Antibody Fv variants against a Rhodanobacter DUF2188 domain-containing protein

The surface this antibody Fv covers on the DUF2188 domain-containing protein from Rhodanobacter combines an arginine-bearing helix with a patch of hydrophobic strand residues, bordered by loops and the C-terminal segment. All structures and binding effects described here are computed, and however plausible they look, none has been measured.

Target sequence: MMVYTVKQNESGLWCIRTMSATLADGLQLGAAIRQARDAARAEHLESGLVTRVEMHGADVIVPLAHYQASQDTWTGATA

Starting design: VH: QITLKESGPTLVKPTQTLTLTCTFSGFSHDTRRILFSWIRQPPGKALEWLALILGNQQLDNNPSLKSRLTVTKDTSKNQVVLTMTNMDPVDTATYYCARMYSPLYAGYWGQGTLVTVSS VL: DIQMTQSPSSLSTSVGDRVTITCRASQGVSEFLAWYQQKPGKAPKLLIYEASKLHSGVASRFSGSGSGTDFTFTISSLQPEDVATYFCQQALSNPFTFGQGTKLEIK

Binder residues carry the prefix H: for the heavy chain or L: for the light chain, and residues without a prefix belong to the target. Numbering runs sequentially along each chain and follows no antibody scheme. Each mutant is built on the best design so far and compared with it.

The first mutation, L:S30R, replaces a CDR-L1 serine that rests against Arg34. The mutant is a poorer predicted binder than the starting design. It cannot be placed reliably on the target, so its contacts are unknown, though a new positive charge beside Arg34 would plausibly be repelled.

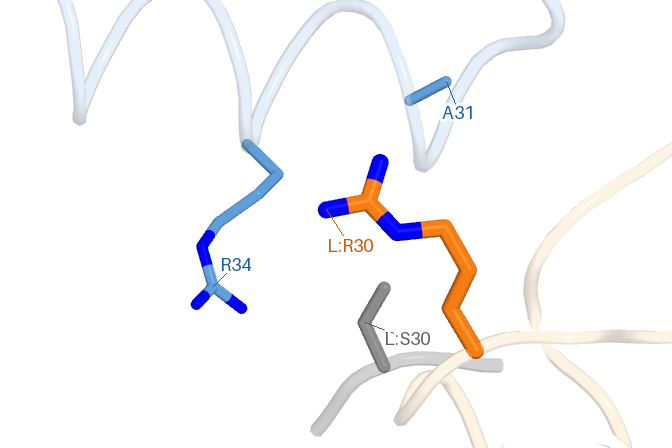
L:S30R is shown near Ala31 and Arg34, with the old side chain in gray, the new one in orange and target residues in blue. Only one of the repeated predictions is pictured each time, with dashes for its possible hydrogen bonds; only those that persist from model to model count as bonds in the text.

In H:L54Y + H:R99L, the CDR-H2 leucine being replaced lies against Val60 and Val62, while the CDR-H3 arginine only grazes Ala77, Thr78 and Ala79. The pair makes a poorer predicted binder, and the modelled complex is too uncertain to interpret. Tyrosine may be too bulky for the two valines, but either mutation could be responsible.

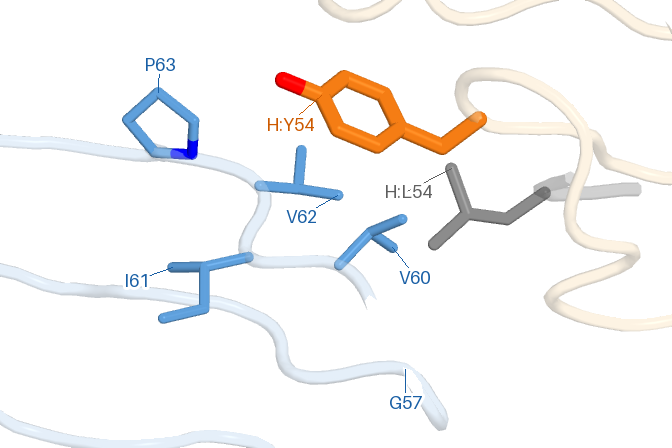
H:L54Y is shown with Gly57, Val60, Ile61, Val62 and Pro63.

H:R32W puts tryptophan in place of a CDR-H1 arginine that makes marginal contact with Val60. Predicted binding is about the same, and the starting design stays. The tryptophan settles against Val60 and hydrogen bonds to the backbone of Asp59, so added contacts at this position appear to be worth little.

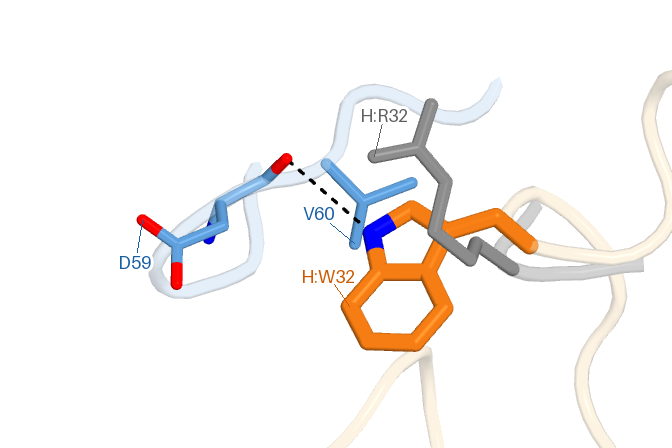
H:R32W is shown beside Asp59 and Val60.

L:S93Y changes a CDR-L3 serine that just reaches Gln28. This mutant is a better predicted binder and becomes the best design so far. The tyrosine also just reaches Gln28, while elsewhere H:Leu35 gains contact with Val62. The local contacts do not explain the gain, which may come from a subtle change in how the Fv sits.

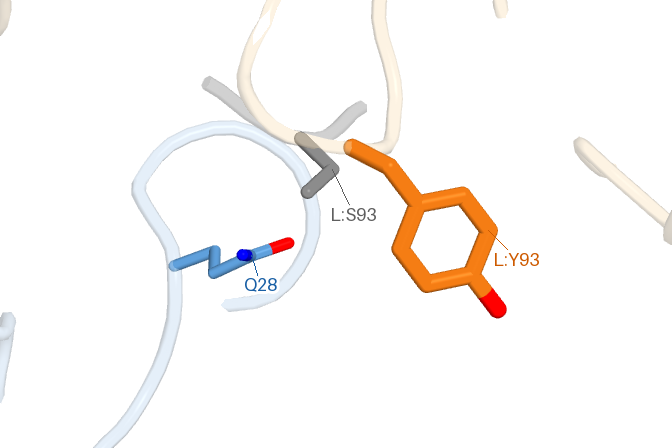
L:S93Y is shown beside Gln28.

H:L35A + H:S102P alters a CDR-H1 leucine that presses on Met55 and Val62 and a CDR-H3 serine that, in this design, skims Arg37. The result is a far poorer predicted binder. Neither new residue holds a steady contact, and the Fv shifts on the target. Some contacts form elsewhere, but H:Arg33 leaves Val60 and CDR-H2 loses hydrogen bonds to Gln8 and Trp14. Alanine may leave a gap over the hydrophobic strands, and proline may distort CDR-H3; the two effects cannot be separated.

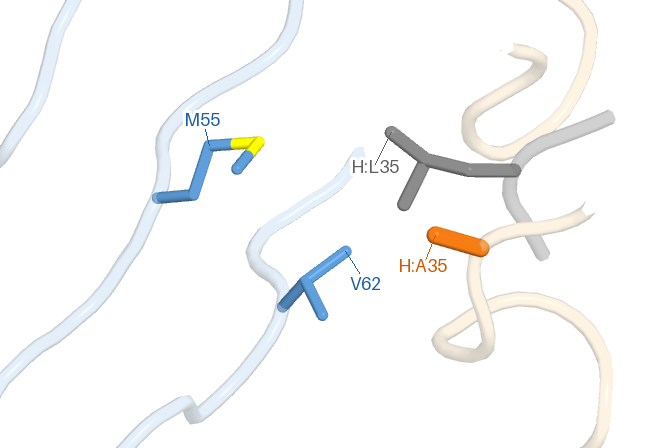
H:L35A is shown with Met55 and Val62.

H:D60N + L:F32W involves both chains. The CDR-H2 aspartate hydrogen bonds to Gln8 and Trp14, and the CDR-L1 phenylalanine lies on Gly30 and Arg34. Together the mutations give a better predicted binder, and both are carried forward. L:Trp32 spreads across Gly30, Ile33, Arg34 and Arg37 and hydrogen bonds to the Gly30 backbone, while H:Asn60 gives up the aspartate's hydrogen bonds and touches Leu29. The larger ring, with its NH donor, may suit the helix, although neither mutation is tested alone.

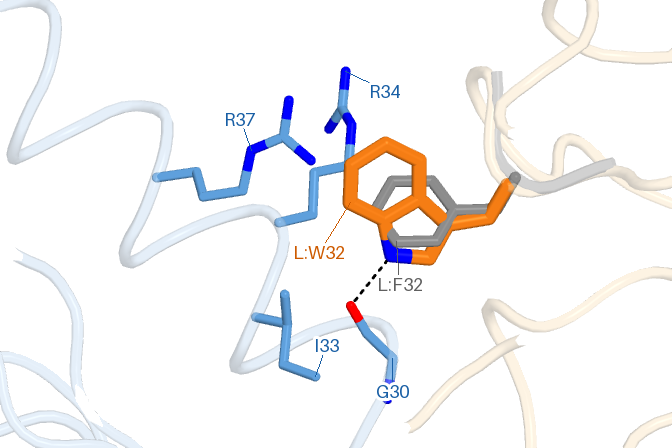
L:F32W is shown with Gly30, Ile33, Arg34 and Arg37.

L:A91V enlarges a CDR-L3 alanine that lightly touches Gly30. The mutant is a poorer predicted binder and is set aside. Valine makes no more contact than alanine, and L:Trp32 loses both its packing and its hydrogen bond at Gly30. H:Pro103 also parts from Met55. The branched side chain probably nudges the tryptophan out of position.

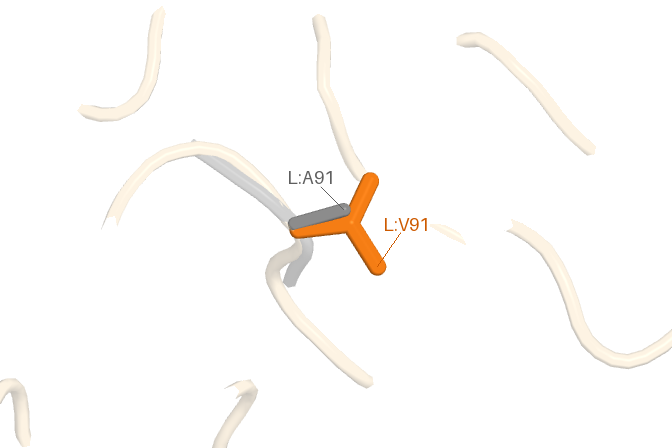
L:A91V is shown with no target residue close enough to be drawn.

H:R32K exchanges the arginine at the fringe of Val60 for another positive residue. As a predicted binder the mutant is neither better nor poorer, so arginine stays. Lysine makes the same faint contact, consistent with a position that contributes little.

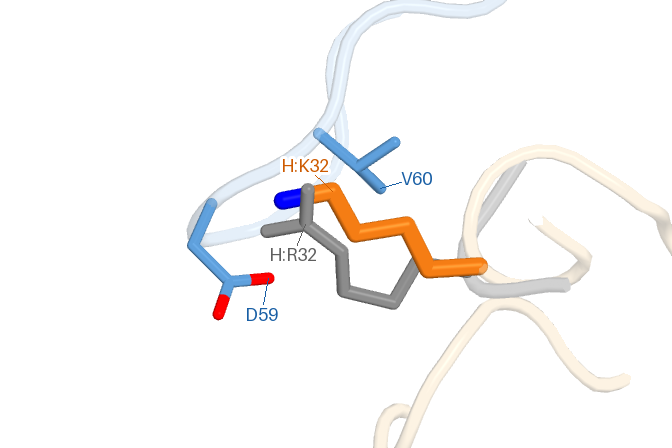
H:R32K is shown beside Asp59 and Val60.

L:A91L returns to the alanine that grazes Gly30, this time with leucine. A poorer predicted binder results. Leucine adds no real contact of its own, and H:Pro103 again loses Met55, although H:Leu104 gains Leu29 and L:Tyr93 closes on Gln28. With L:Trp32 present, extra bulk here seems to disturb the surrounding loops.

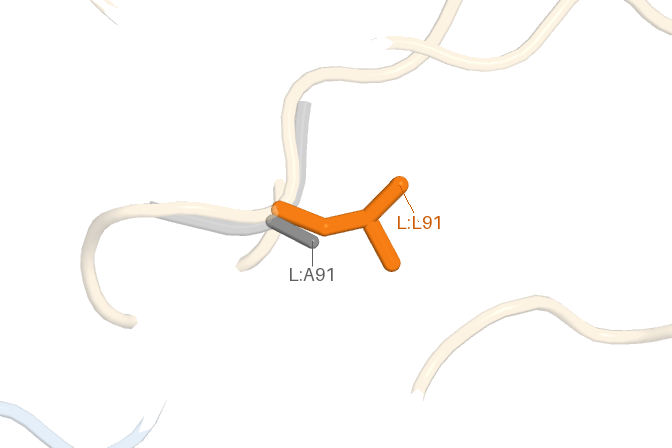
L:A91L is shown with no target residue near enough to appear.

L:W32D + L:A91V replaces the tryptophan that spans the helix from Gly30 to Arg37, along with the same alanine near Gly30. This combination is a better predicted binder and becomes the best design so far. L:Asp32 forms a salt bridge with Arg34, while L:Val91 still hardly touches Gly30. Elsewhere, H:Leu35 regains Val62, H:Gln57 hydrogen bonds to Gln8, and the H:Ser102 backbone bonds to Arg37, which no longer has the like charge of L:Lys53 close by. Since L:A91V alone is unfavorable, the aspartate makes the difference, probably by complementing the positive helix. Whether valine helps beside this smaller residue or is merely tolerated is unknown.

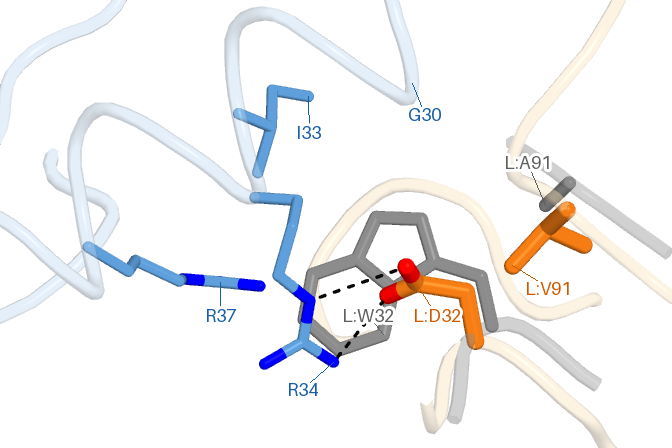
L:W32D + L:A91V is shown with Gly30, Ile33, Arg34 and Arg37.

H:R33G + H:Y101H removes a CDR-H1 arginine that lies along Val60 and Pro63 and hydrogen bonds to the Ile61 backbone, and changes a CDR-H3 tyrosine that brushes Ala77. Predicted binding hardly moves, and the pair is not kept. Glycine has only slight contact with Val60 and Val62, and histidine has no steady partner. The arginine's contacts seem to matter less than their appearance suggests.

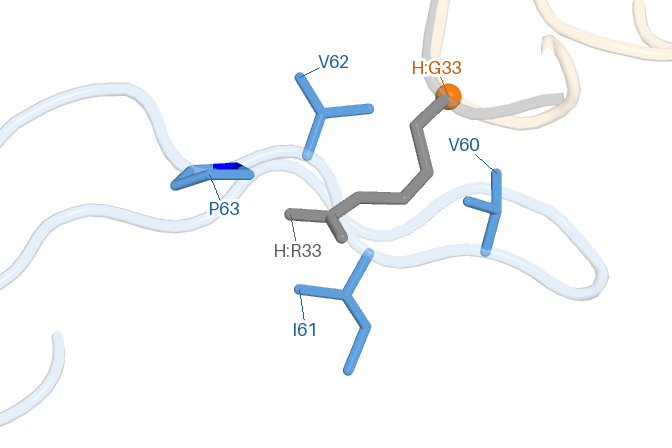
H:R33G is shown with Val60, Ile61, Val62 and Pro63.

H:R33F + H:L54N changes that same arginine together with the leucine covering Val60 and Val62. This mutant is a far poorer predicted binder. Phenylalanine keeps contact with Val60, but asparagine only skims Met55, Val60 and Val62. Despite some new contacts elsewhere, H:Leu35 loses Val62 and H:Ser102 loses its bond to Arg37. Because the arginine appears dispensable, the likelier cause is a polar amide facing the hydrophobic patch, though the pair does not prove it.

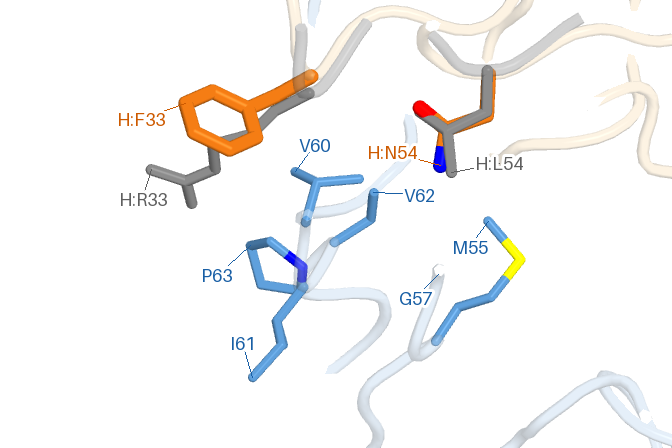
H:R33F + H:L54N is shown with Met55, Gly57 and the stretch from Val60 to Pro63.

H:M100G + H:S102F lies within CDR-H3, where the methionine just reaches Ala79 and the serine's backbone hydrogen bonds to Arg37. The mutant is a comparable predicted binder, leaving the best design so far unchanged. Phenylalanine rests against Arg37 and Trp74, glycine grazes Ala77, and L:Glu50 gains a salt bridge with Arg34. These gains may be offset by the loss of the backbone bond and of the contact between H:Leu35 and Val62.

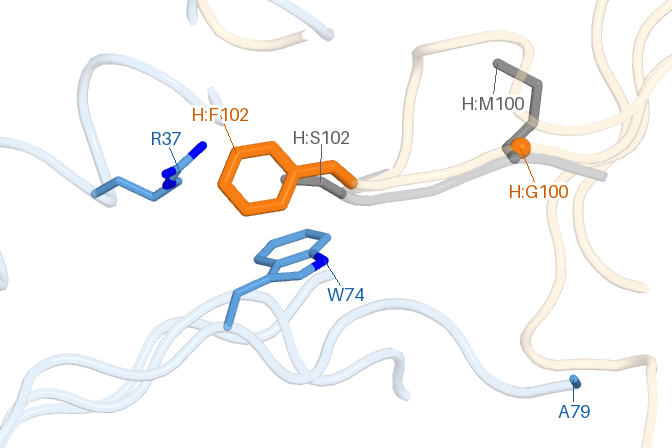
H:M100G + H:S102F is shown with Arg37, Trp74 and Ala79.

L:Y93R replaces the tyrosine that lightly touches Gln28 and Ala31. It yields a poorer predicted binder. Arginine makes only a faint contact with Gln28, and neighboring L:Leu92 comes away from Arg34. Tyrosine may support a useful CDR-L3 shape, or added positive charge may be unwelcome near this helix.

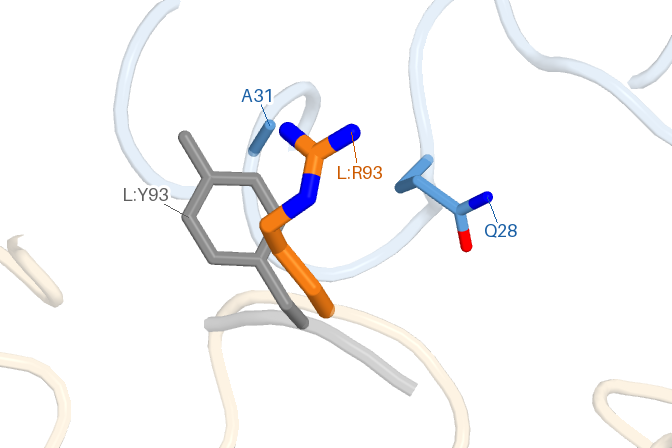
L:Y93R is shown beside Gln28 and Ala31.

In H:Q57E + H:Y101F, the original CDR-H2 glutamine hydrogen bonds to Gln8 and the Ala58 backbone, and the tyrosine brushes Ala77. The mutant is about equal as a predicted binder and is not carried forward. Glutamate keeps only the bond to Ala58, and phenylalanine makes no steady contact. Neither the bond to Gln8 nor the tyrosine hydroxyl appears essential.

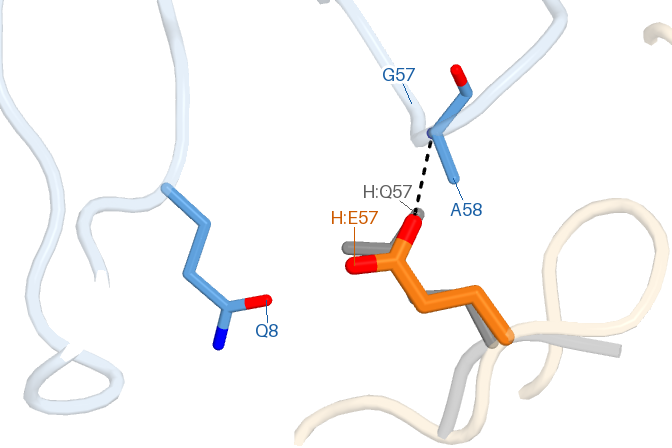
H:Q57E is shown with Gln8, Gly57 and Ala58.

H:R33G on its own removes the side chain that contacts Val60, Ile61 and Pro63. Predicted binding is essentially unchanged, and arginine is retained. Glycine again only grazes Val60 and Val62. The cost of ordering and desolvating a long, charged side chain may cancel what its contacts provide.

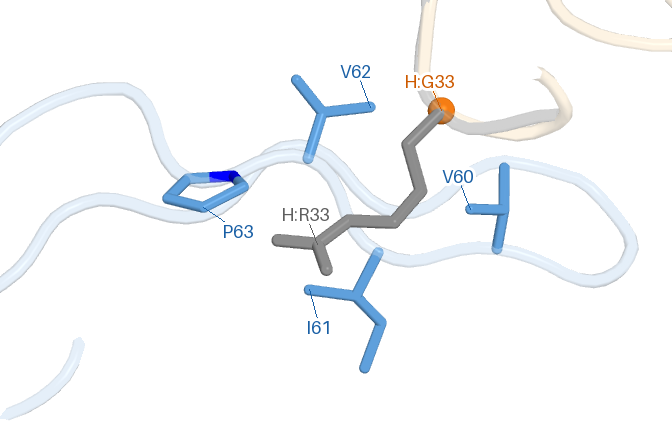
H:R33G is shown beside the stretch from Val60 to Pro63.

The best design overall differs from the start by H:D60N + L:F32D + L:A91V + L:S93Y. It is a far better predicted binder than the starting design, and its interface is modelled with confidence.

Final design: VH: QITLKESGPTLVKPTQTLTLTCTFSGFSHDTRRILFSWIRQPPGKALEWLALILGNQQLNNNPSLKSRLTVTKDTSKNQVVLTMTNMDPVDTATYYCARMYSPLYAGYWGQGTLVTVSS VL: DIQMTQSPSSLSTSVGDRVTITCRASQGVSEDLAWYQQKPGKAPKLLIYEASKLHSGVASRFSGSGSGTDFTFTISSLQPEDVATYFCQQVLYNPFTFGQGTKLEIK

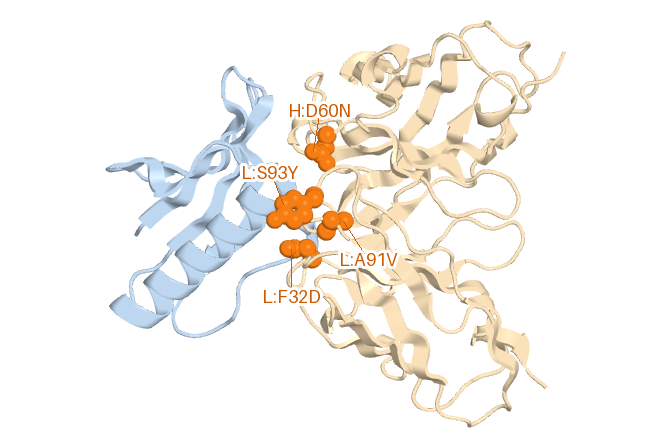
The whole final complex is shown with the target in pale blue, the binder in pale orange and the side chains that differ from the start as orange spheres.

The predictions favor a binder that pairs hydrophobic packing with negative charge facing the helix arginines. In the final model, H:Leu35 and H:Leu54 cover Met55, Val60 and Val62, H:Pro103 and H:Leu104 cover Leu29, Ile33 and Leu64, and H:Leu59 lies on Trp14 and Leu29. L:Asp32 pairs with Arg34 and L:Glu50 with Arg37, while the backbones of L:Leu92 and L:Asn94 hydrogen bond to Ala31 and Gln28. Of these, the aspartate has the most direct support from the mutants. The case for leucine at H:35 and H:54 rests on paired mutations, and that for the others on modelled contacts alone. Tyrosine is preferred to serine or arginine at L:93, despite scarcely touching the target.

The predictions argue against arginine at L:30 or L:93, and against enlarging L:91 while L:32 is tryptophan. Less directly, they disfavor shrinking H:Leu35, placing proline at H:102, and making H:54 polar or aromatic. Changes at H:32, H:57, H:100 and H:101, like removal of the H:Arg33 side chain, leave predicted binding about level in the combinations tried, so a contact gained or lost at those positions is a weak guide to a better design.